The site considered here, on an XRE family transcriptional regulator from Eubacteriales, posed a problem of polar recognition. Its mostly helical surface was rich in amide, hydroxyl and charged side chains, with a few hydrophobic groups among them. Water solvates such a surface well, and a binder must repay the cost of displacing it through hydrogen bonds and close packing.

Target sequence: MNSDYDIESTEHLLQELKKIKLNPKALHAFQEQYTPHHSFQSLSDYLNYYIAEHPNLETRKICIDANITPSYGNQIFNGTKKRPGKYKLIPICIAMGMSLTETNRALRLAEAAELDPRNKQDMALIICINEKVRTTYEVNEFLTAAELPPLE

Starting minibinder, 84 residues: MSEGLSPEEKKEAFYDISLEVQVKQYKFRRRMEASGEEGSPRAREAERLYGRMRDLFKRVEAGEDPDPLLEEARRVQEEHLRVI

Predicted starting complex, target first:
Amino acid sequence: MNSDYDIESTEHLLQELKKIKLNPKALHAFQEQYTPHHSFQSLSDYLNYYIAEHPNLETRKICIDANITPSYGNQIFNGTKKRPGKYKLIPICIAMGMSLTETNRALRLAEAAELDPRNKQDMALIICINEKVRTTYEVNEFLTAAELPPLE
Amino acid sequence: MSEGLSPEEKKEAFYDISLEVQVKQYKFRRRMEASGEEGSPRAREAERLYGRMRDLFKRVEAGEDPDPLLEEARRVQEEHLRVI
């Protein structure tokens, strides 16, 4: 039993899909046999699963640390807001203590662009994630010191 | 909660209750998985109650009056807490 859902990589799945012919029955057979350890259907489902795996996380504290209103944050957590913008979601992921891989998964589930290590602002955000910064206040101190626009 | 809430505030209260039940249900699932009790009557009852909460959530999203839905959500939450 493997609880680390980051092990099943996109590359592995792409390699398996190369073996599937252009045939609806073959596609359906693969879909029925494919049982990802944790396949998330929505951003809300992923975030709630993450919170359940980390007993120290509370949605109210996440909102405070991310510097968002409880109403807006709860709309994301409960699935009402399905596609928050990239730079609205990143502070939430940071407040939750997510890794870069976990943050990018949340961004994909929100149908937003992943963090781009060639973008100057995203470089700074990736550093914050790797250094385990937890609050938007700290992120904005770093961004401002680096002469980059703070997160709103 | 006893203050006169606007319709928007009642929706927010509903969403808070719905999320609390959701978070506790995910934690309960993990406990039941760890103990091998996923199919037990207790686990099935918790899932039924969670499903009722999700049905209420869809009705709030559809624009139904939040007052009776908030009252029902509180009852579902209390019942769910007794099961988990």

All structures and binding outcomes described here were computed, and none was measured. Each mutant was made from the best design so far, the current lead, and compared with it.

## Q22N

The first mutation shortened Gln22, in binder helix 1, by a methylene group. Its original contacts were unknown, as the starting design could not be placed reliably on the target. The prediction flagged Q22N as a possible large gain in affinity, and the mutant became the current lead. Asn22 hydrogen-bonded to the target's Asn48 and Phe77 backbone and rested against Asn78. The shorter, less flexible side chain may have held its amide at a better distance from these partners.

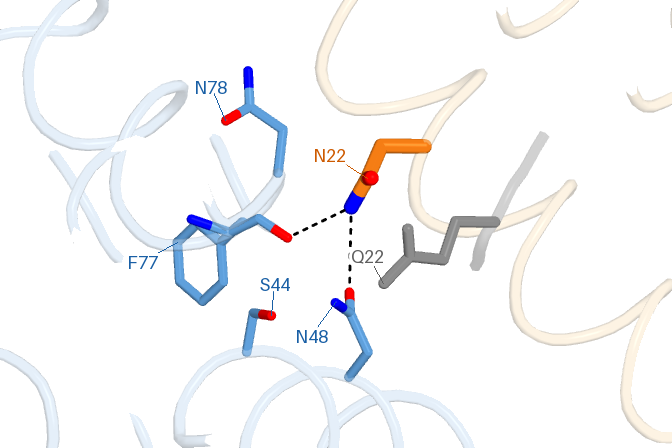
Q22N beside target Ser44, Asn48, Phe77 and Asn78, with the old side chain gray, the new one orange and target residues blue. In every panel, a dashed line is a polar contact in that particular model; the text counts only contacts that most of the models share.

## F57N

Phe57, in binder helix 2, lay against target Asn74 and Gln75, and F57N exchanged its ring for a small amide. The mutation was predicted to disfavor complex formation strongly and was dropped. No reliable binding arrangement emerged, suggesting that polar neighbors did not necessarily call for a polar partner.

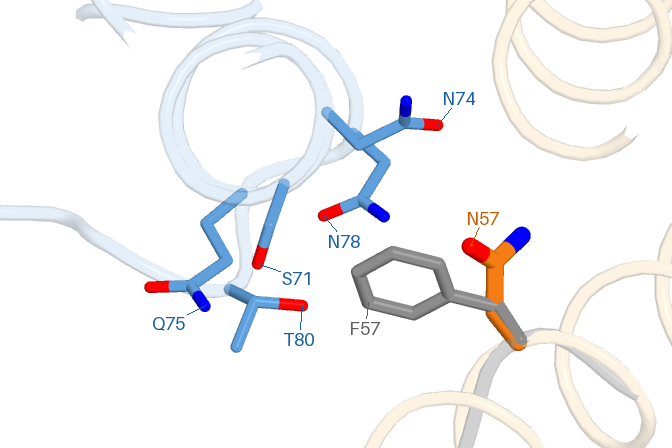
F57N, overlaid on the earlier design's pose, with target Ser71, Asn74, Gln75, Asn78 and Thr80.

## E61D

E61D shortened Glu61, a helix 2 residue that hydrogen-bonded to target Ser71 and Gln75. As far as predicted binding went, it was highly detrimental, and Glu61 stayed. Asp61 only grazed target Gln75 and Thr80. Since the charge was preserved, the loss probably reflected insufficient reach.

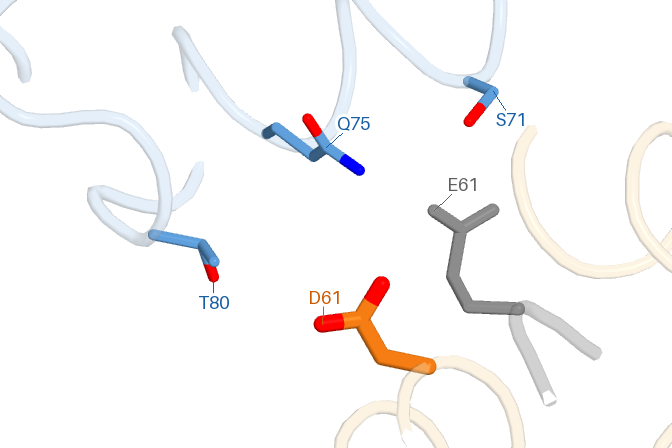
E61D with target Ser71, Gln75 and Thr80.

## Y15W

Y15W enlarged the ring of Tyr15 in helix 1, which leaned on target Pro70 and Ser71 while its backbone hydrogen-bonded to Asn74. With this mutation, computed affinity fell sharply, and the current lead stood. Trp15 kept the same partners, so the contacts did not explain the loss.

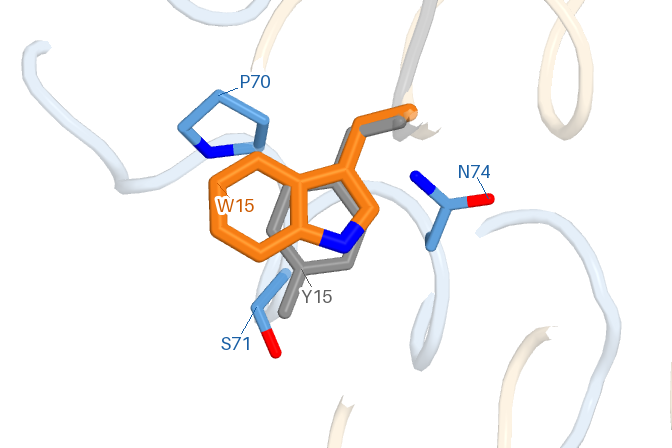
Y15W with target Pro70, Ser71 and Asn74.

## D16W/S18N/E61Q

This mutant combined D16W and S18N in helix 1 with E61Q in helix 2. Asp16 had formed a salt bridge with target Arg60, Ser18 had hydrogen-bonded to target Asn74, and Glu61 to target Ser71 and Gln75. Introduced into the current lead, the set produced a large loss in predicted binding and was discarded. The complex could no longer be modelled with confidence. Removing negative charges or crowding the serine's position might have contributed, but no mutation could be blamed individually.

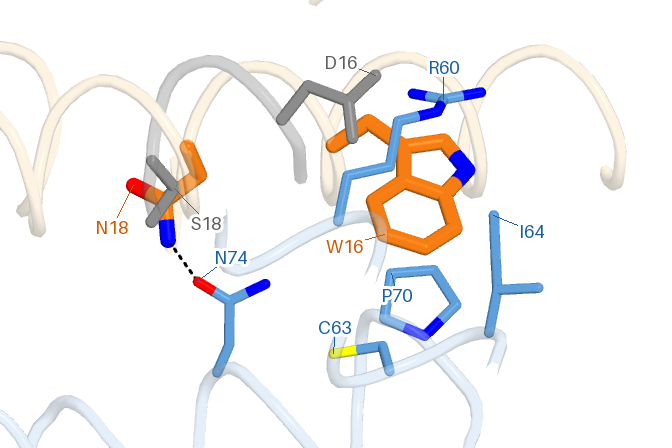
D16W/S18N with target Arg60, Cys63, Ile64, Pro70 and Asn74.

## V23M

V23M lengthened Val23 of helix 1, which scarcely reached target Asn48, Ile51 and Thr59. The calculation signaled a possible affinity gain, and the mutant became the current lead, carrying Q22N/V23M. Met23 settled against target Asn48 and Ile51, although binder Asn22 lost its hydrogen bond to Asn48. Better nonpolar contact apparently outweighed that loss.

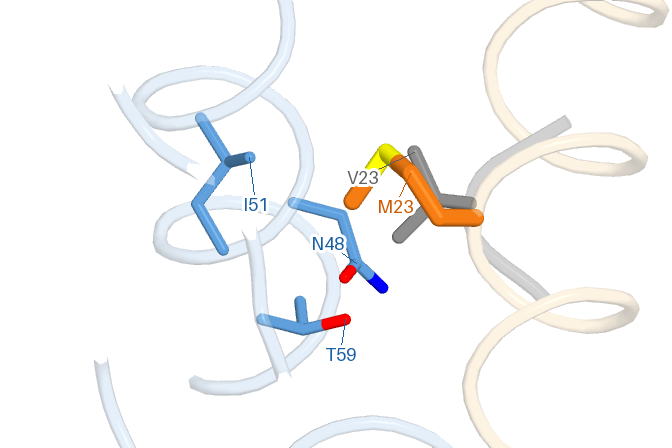
V23M with target Asn48, Ile51 and Thr59.

## Y15R

Y15R put a flexible cation in place of the binder ring that covered target Pro70 and Ser71. It was expected to disfavor complex formation severely and was not retained. The mutant had no dependable placement on the target. Aromatic rings pack well against proline, and the loss of that fit was a plausible cause, though the tryptophan result implied that not every ring would serve.

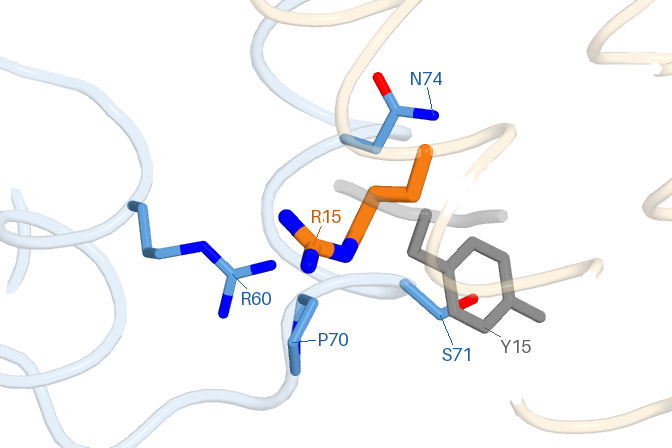
Y15R with target Arg60, Pro70, Ser71 and Asn74.

## F57L

F57L kept binder position 57 hydrophobic but removed the ring lying on target Asn74 and Gln75. For modelled binding, the change was very harmful, and Phe57 remained. Leu57 met target Asn78 instead, and the binder shifted. Its Glu12 gained a hydrogen bond to the target's Ser71 backbone, while its Tyr15 and Leu19 gained packing against target Asn74 and Gly73, respectively. However, binder Asn22 lost its hold on target Phe77 and Asn78, and binder Met23 left target Asn48. Hydrophobicity alone seemed unable to replace a broad, flat ring.

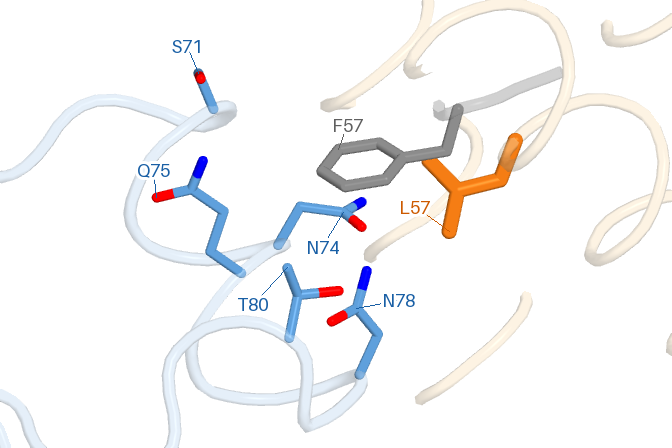
F57L with target Ser71, Asn74, Gln75, Asn78 and Thr80.

## R54H

Arg54 of helix 2 lay along target Asn78 and hydrogen-bonded to its backbone and to target Thr80. With R54H, predicted affinity declined, and the mutation was set aside. His54 made only glancing contact with these residues, presumably because it was too short to keep the hydrogen bonds and offered little packing in exchange. The bond from binder Asn22 to target Asn48 returned but did not compensate.

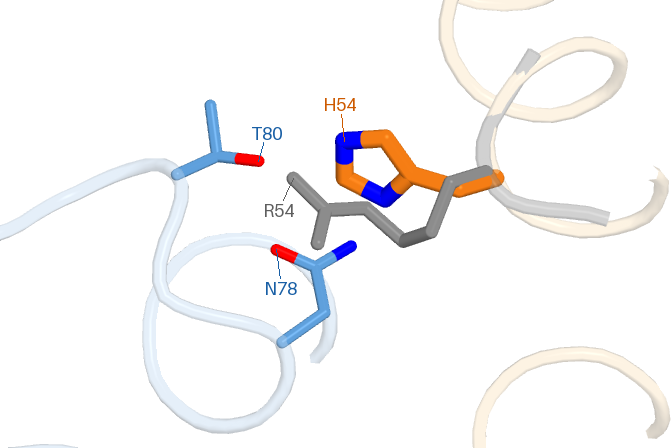
R54H with target Asn78 and Thr80.

## F57S

F57S replaced the binder's phenyl ring over target Asn74 and Gln75 with a hydroxyl. In the current lead, it produced a steep drop in computed binding and was rejected. Ser57 merely brushed Asn74. Binder Tyr15 traded its backbone hydrogen bond to that residue for packing, and binder Arg54 no longer rested on target Asn78. Removing so much volume probably loosened the surrounding interface.

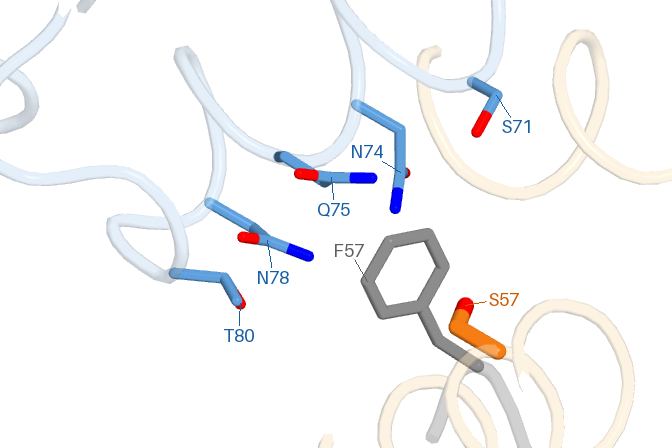
F57S with target Ser71, Asn74, Gln75, Asn78 and Thr80.

## R54K

R54K preserved the charge and much of the length of binder Arg54, which engaged target Asn78 and Thr80. The prediction marked it as possibly neutral for affinity, and the current lead was kept. Lys54 retained only the hydrogen bond to the Asn78 backbone, while binder Asn22 regained its bond to target Asn48. Either the arginine's other contacts contributed little or the regained bond offset them.

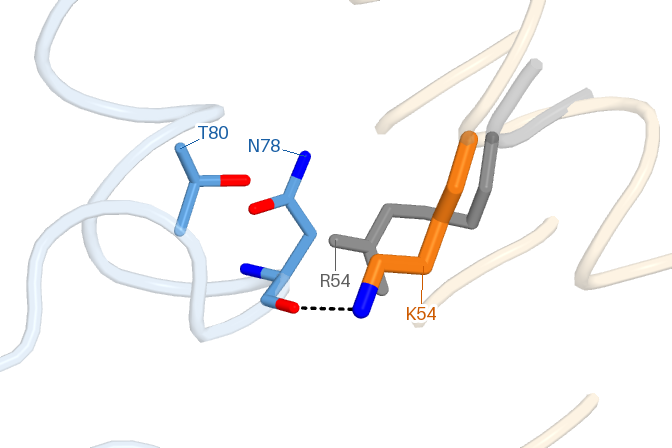
R54K with target Asn78 and Thr80.

## L19I

L19I moved the branch point of Leu19 in helix 1, which touched target Asn74 and hydrogen-bonded to it through the backbone. By prediction, the mutation likely disfavored complex formation, and it was not carried forward. Ile19 contacted target Thr59, Asn74 and Phe77 but lacked the hydrogen bond, and binder Arg30 came away from target Tyr49. Branching next to the backbone may have altered how the helix sat.

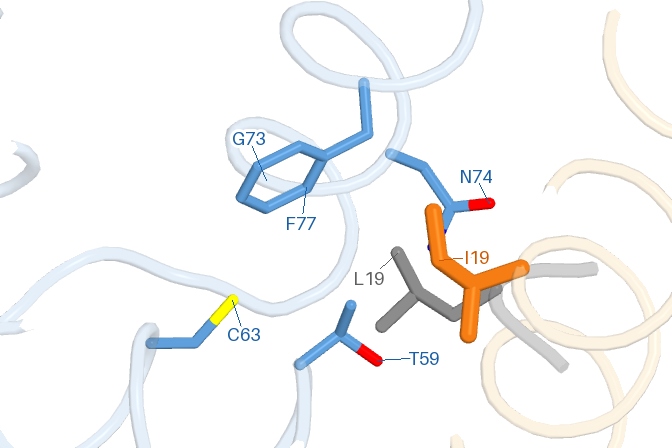
L19I with target Thr59, Cys63, Gly73, Asn74 and Phe77.

## N22F

N22F substituted a bulky ring for binder Asn22, which hydrogen-bonded to the target's Phe77 backbone and adjoined Asn78. In terms of expected binding, it was severely detrimental, and Asn22 stayed. No trustworthy pose was found. Together with the poor showing of glutamine, this suggested a confined position suited to a short polar group.

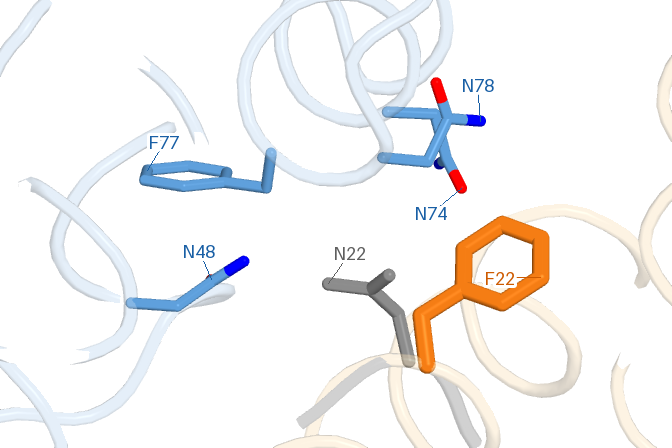
N22F, overlaid on the earlier design's pose, with target Asn48, Asn74, Phe77 and Asn78.

## D16W/F57Q/E61Y

These mutations replaced the binder's Asp16, paired with target Arg60; its Phe57, over target Asn74 and Gln75; and its Glu61, bonded to target Ser71 and Gln75. With D16W/F57Q/E61Y, modelled affinity fell, and the current lead was unchanged.

Each new residue nevertheless found partners. Trp16 lay against target Arg60, Cys63 and Pro70, Gln57 hydrogen-bonded to target Asn78, and Tyr61 hydrogen-bonded to target Asn74 while covering Gln75. Binder Glu12 and Leu19 also reached target Pro70, and binder Asn22 regained its bond to target Asn48. Against this, the salt bridge disappeared, binder Met23 left Asn48, and binder Tyr26 left target Tyr49 and Ala52. The new contacts seemed worth less than the old, although the mutations' separate effects were unresolved.

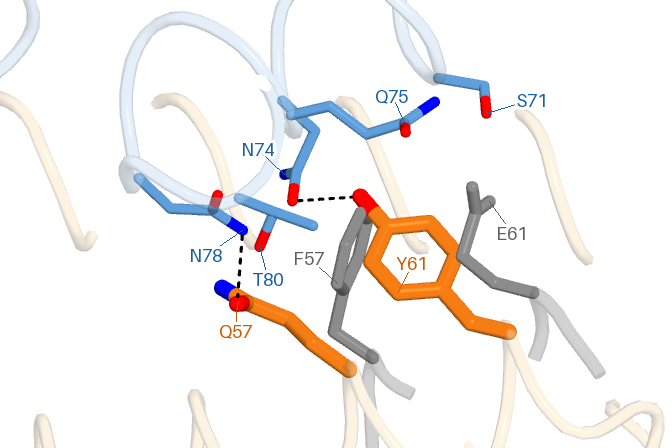
F57Q/E61Y with target Ser71, Asn74, Gln75, Asn78 and Thr80.

## Y26P

Y26P placed proline within helix 1, where Tyr26 spanned target Asn48, Tyr49 and Ala52. Its introduction produced a large predicted loss of binding, and it was discarded. Pro26 touched only Asn48, binder Met23 lost contact with that residue, and binder Arg54 lost its hydrogen bonds to target Asn78 and Thr80. Proline lacks a backbone amide hydrogen, so helix distortion may have compounded the loss of the aromatic surface.

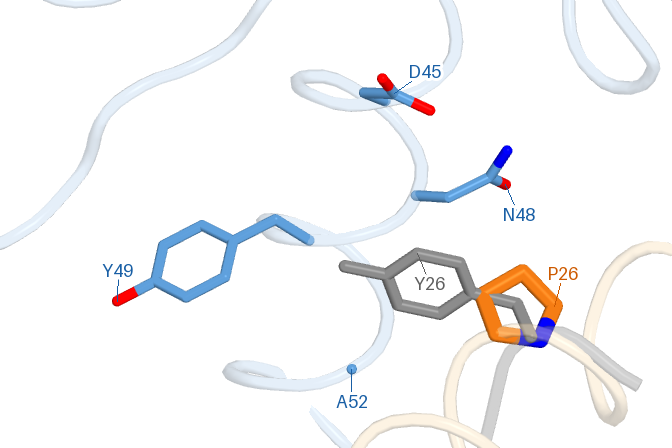
Y26P with target Asp45, Asn48, Tyr49 and Ala52.

## M23L/Y26F/R54F

This mutant altered both binder helices. Met23 had contacted target Asn48 and Ile51, Tyr26 had covered target Asn48, Tyr49 and Ala52, and Arg54 had bonded to target Asn78 and Thr80. The prediction flagged M23L/Y26F/R54F as a possible affinity gain, and it became the current lead.

Leu23 rested on target Ile51, Phe26 on target Asp45, Asn48 and Tyr49, and Phe54 on target Asn78. Binder Tyr15 added packing against target Asn74, and binder Asn22 recovered its hydrogen bond to Asn48. Side chains that were cheaper to desolvate may have made up for the arginine's hydrogen bonds, but the gain could be assigned only to the set.

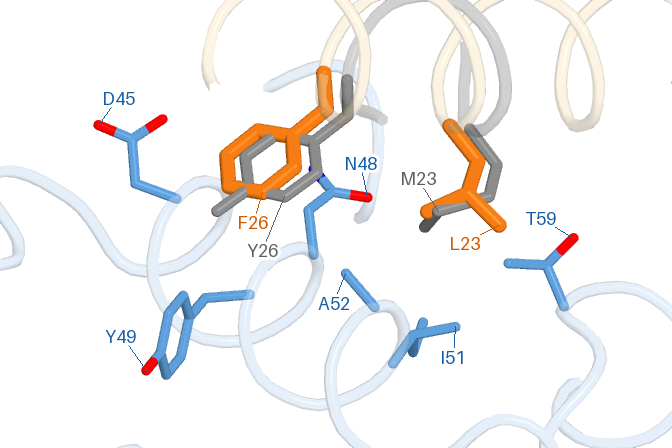
M23L/Y26F with target Asp45, Asn48, Tyr49, Ile51, Ala52 and Thr59.

## F57T

F57T put a small, branched alcohol in place of binder Phe57, still seated on target Asn74 and Gln75. It was predicted to disfavor complex formation greatly and was not kept. Thr57 only skimmed target Asn74 and Asn78, and binder Glu61 lost its hydrogen bond to Gln75. Like the other replacements here, threonine probably could not supply the ring's packing surface.

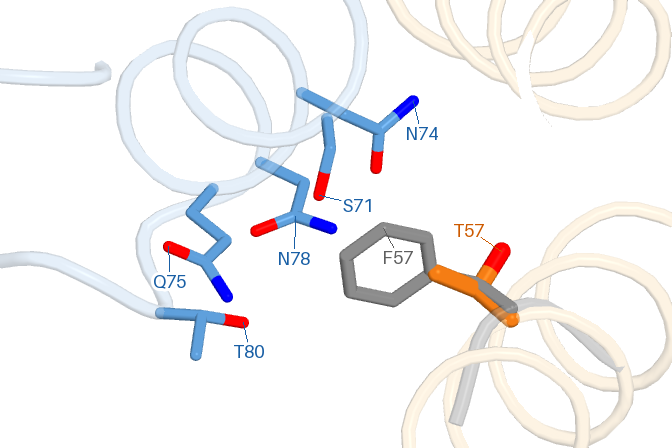
F57T with target Ser71, Asn74, Gln75, Asn78 and Thr80.

## The resulting interface

The best design carried Q22N/V23L/Y26F/R54F relative to the start. It was predicted to bind far better than the starting design, through a confidently modelled interface.

Final sequence: MSEGLSPEEKKEAFYDISLEVNLKQFKFRRRMEASGEEGSPRAREAERLYGRMFDLFKRVEAGEDPDPLLEEARRVQEEHLRVI

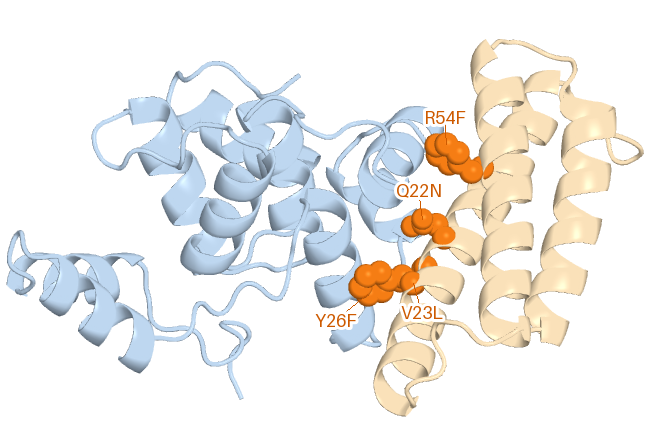
The final complex, with the target pale blue, the binder pale orange and side chains that differ from the start as orange spheres.

The predictions favored a binder that surrounded the target's Asn74 and Asn78 with packing surfaces and polar groups of suitable length. On binder helix 1, the clearest preference was a short amide at position 22, bridging target Asn48 and the Phe77 backbone. Tyrosine was preferred at 15, against target Pro70, and leucine at 19, against Asn74. Position 23 favored a nonpolar side chain long enough to reach target Ile51, and 26 an aromatic ring beside target Tyr49. On helix 2, the predictions favored phenylalanine at 57 and glutamate at 61, both engaging target Gln75. Position 54 accepted arginine, lysine or, alongside other mutations, phenylalanine.

The binder's Asp16 and Arg30 added salt bridges to target Arg60 and Glu53, respectively, its Ser18 hydrogen-bonded to target Asn74, and its Lys27 touched target Ala52, but none was tested alone.

The predictions argued against glutamine or phenylalanine at binder position 22, smaller nonaromatic residues at 57, aspartate at 61, tryptophan or arginine at 15, isoleucine at 19, histidine at 54 and proline at 26. Even conservative substitutions were often costly, so the favored side chains were those that matched this polar surface in reach and shape as well as in chemistry.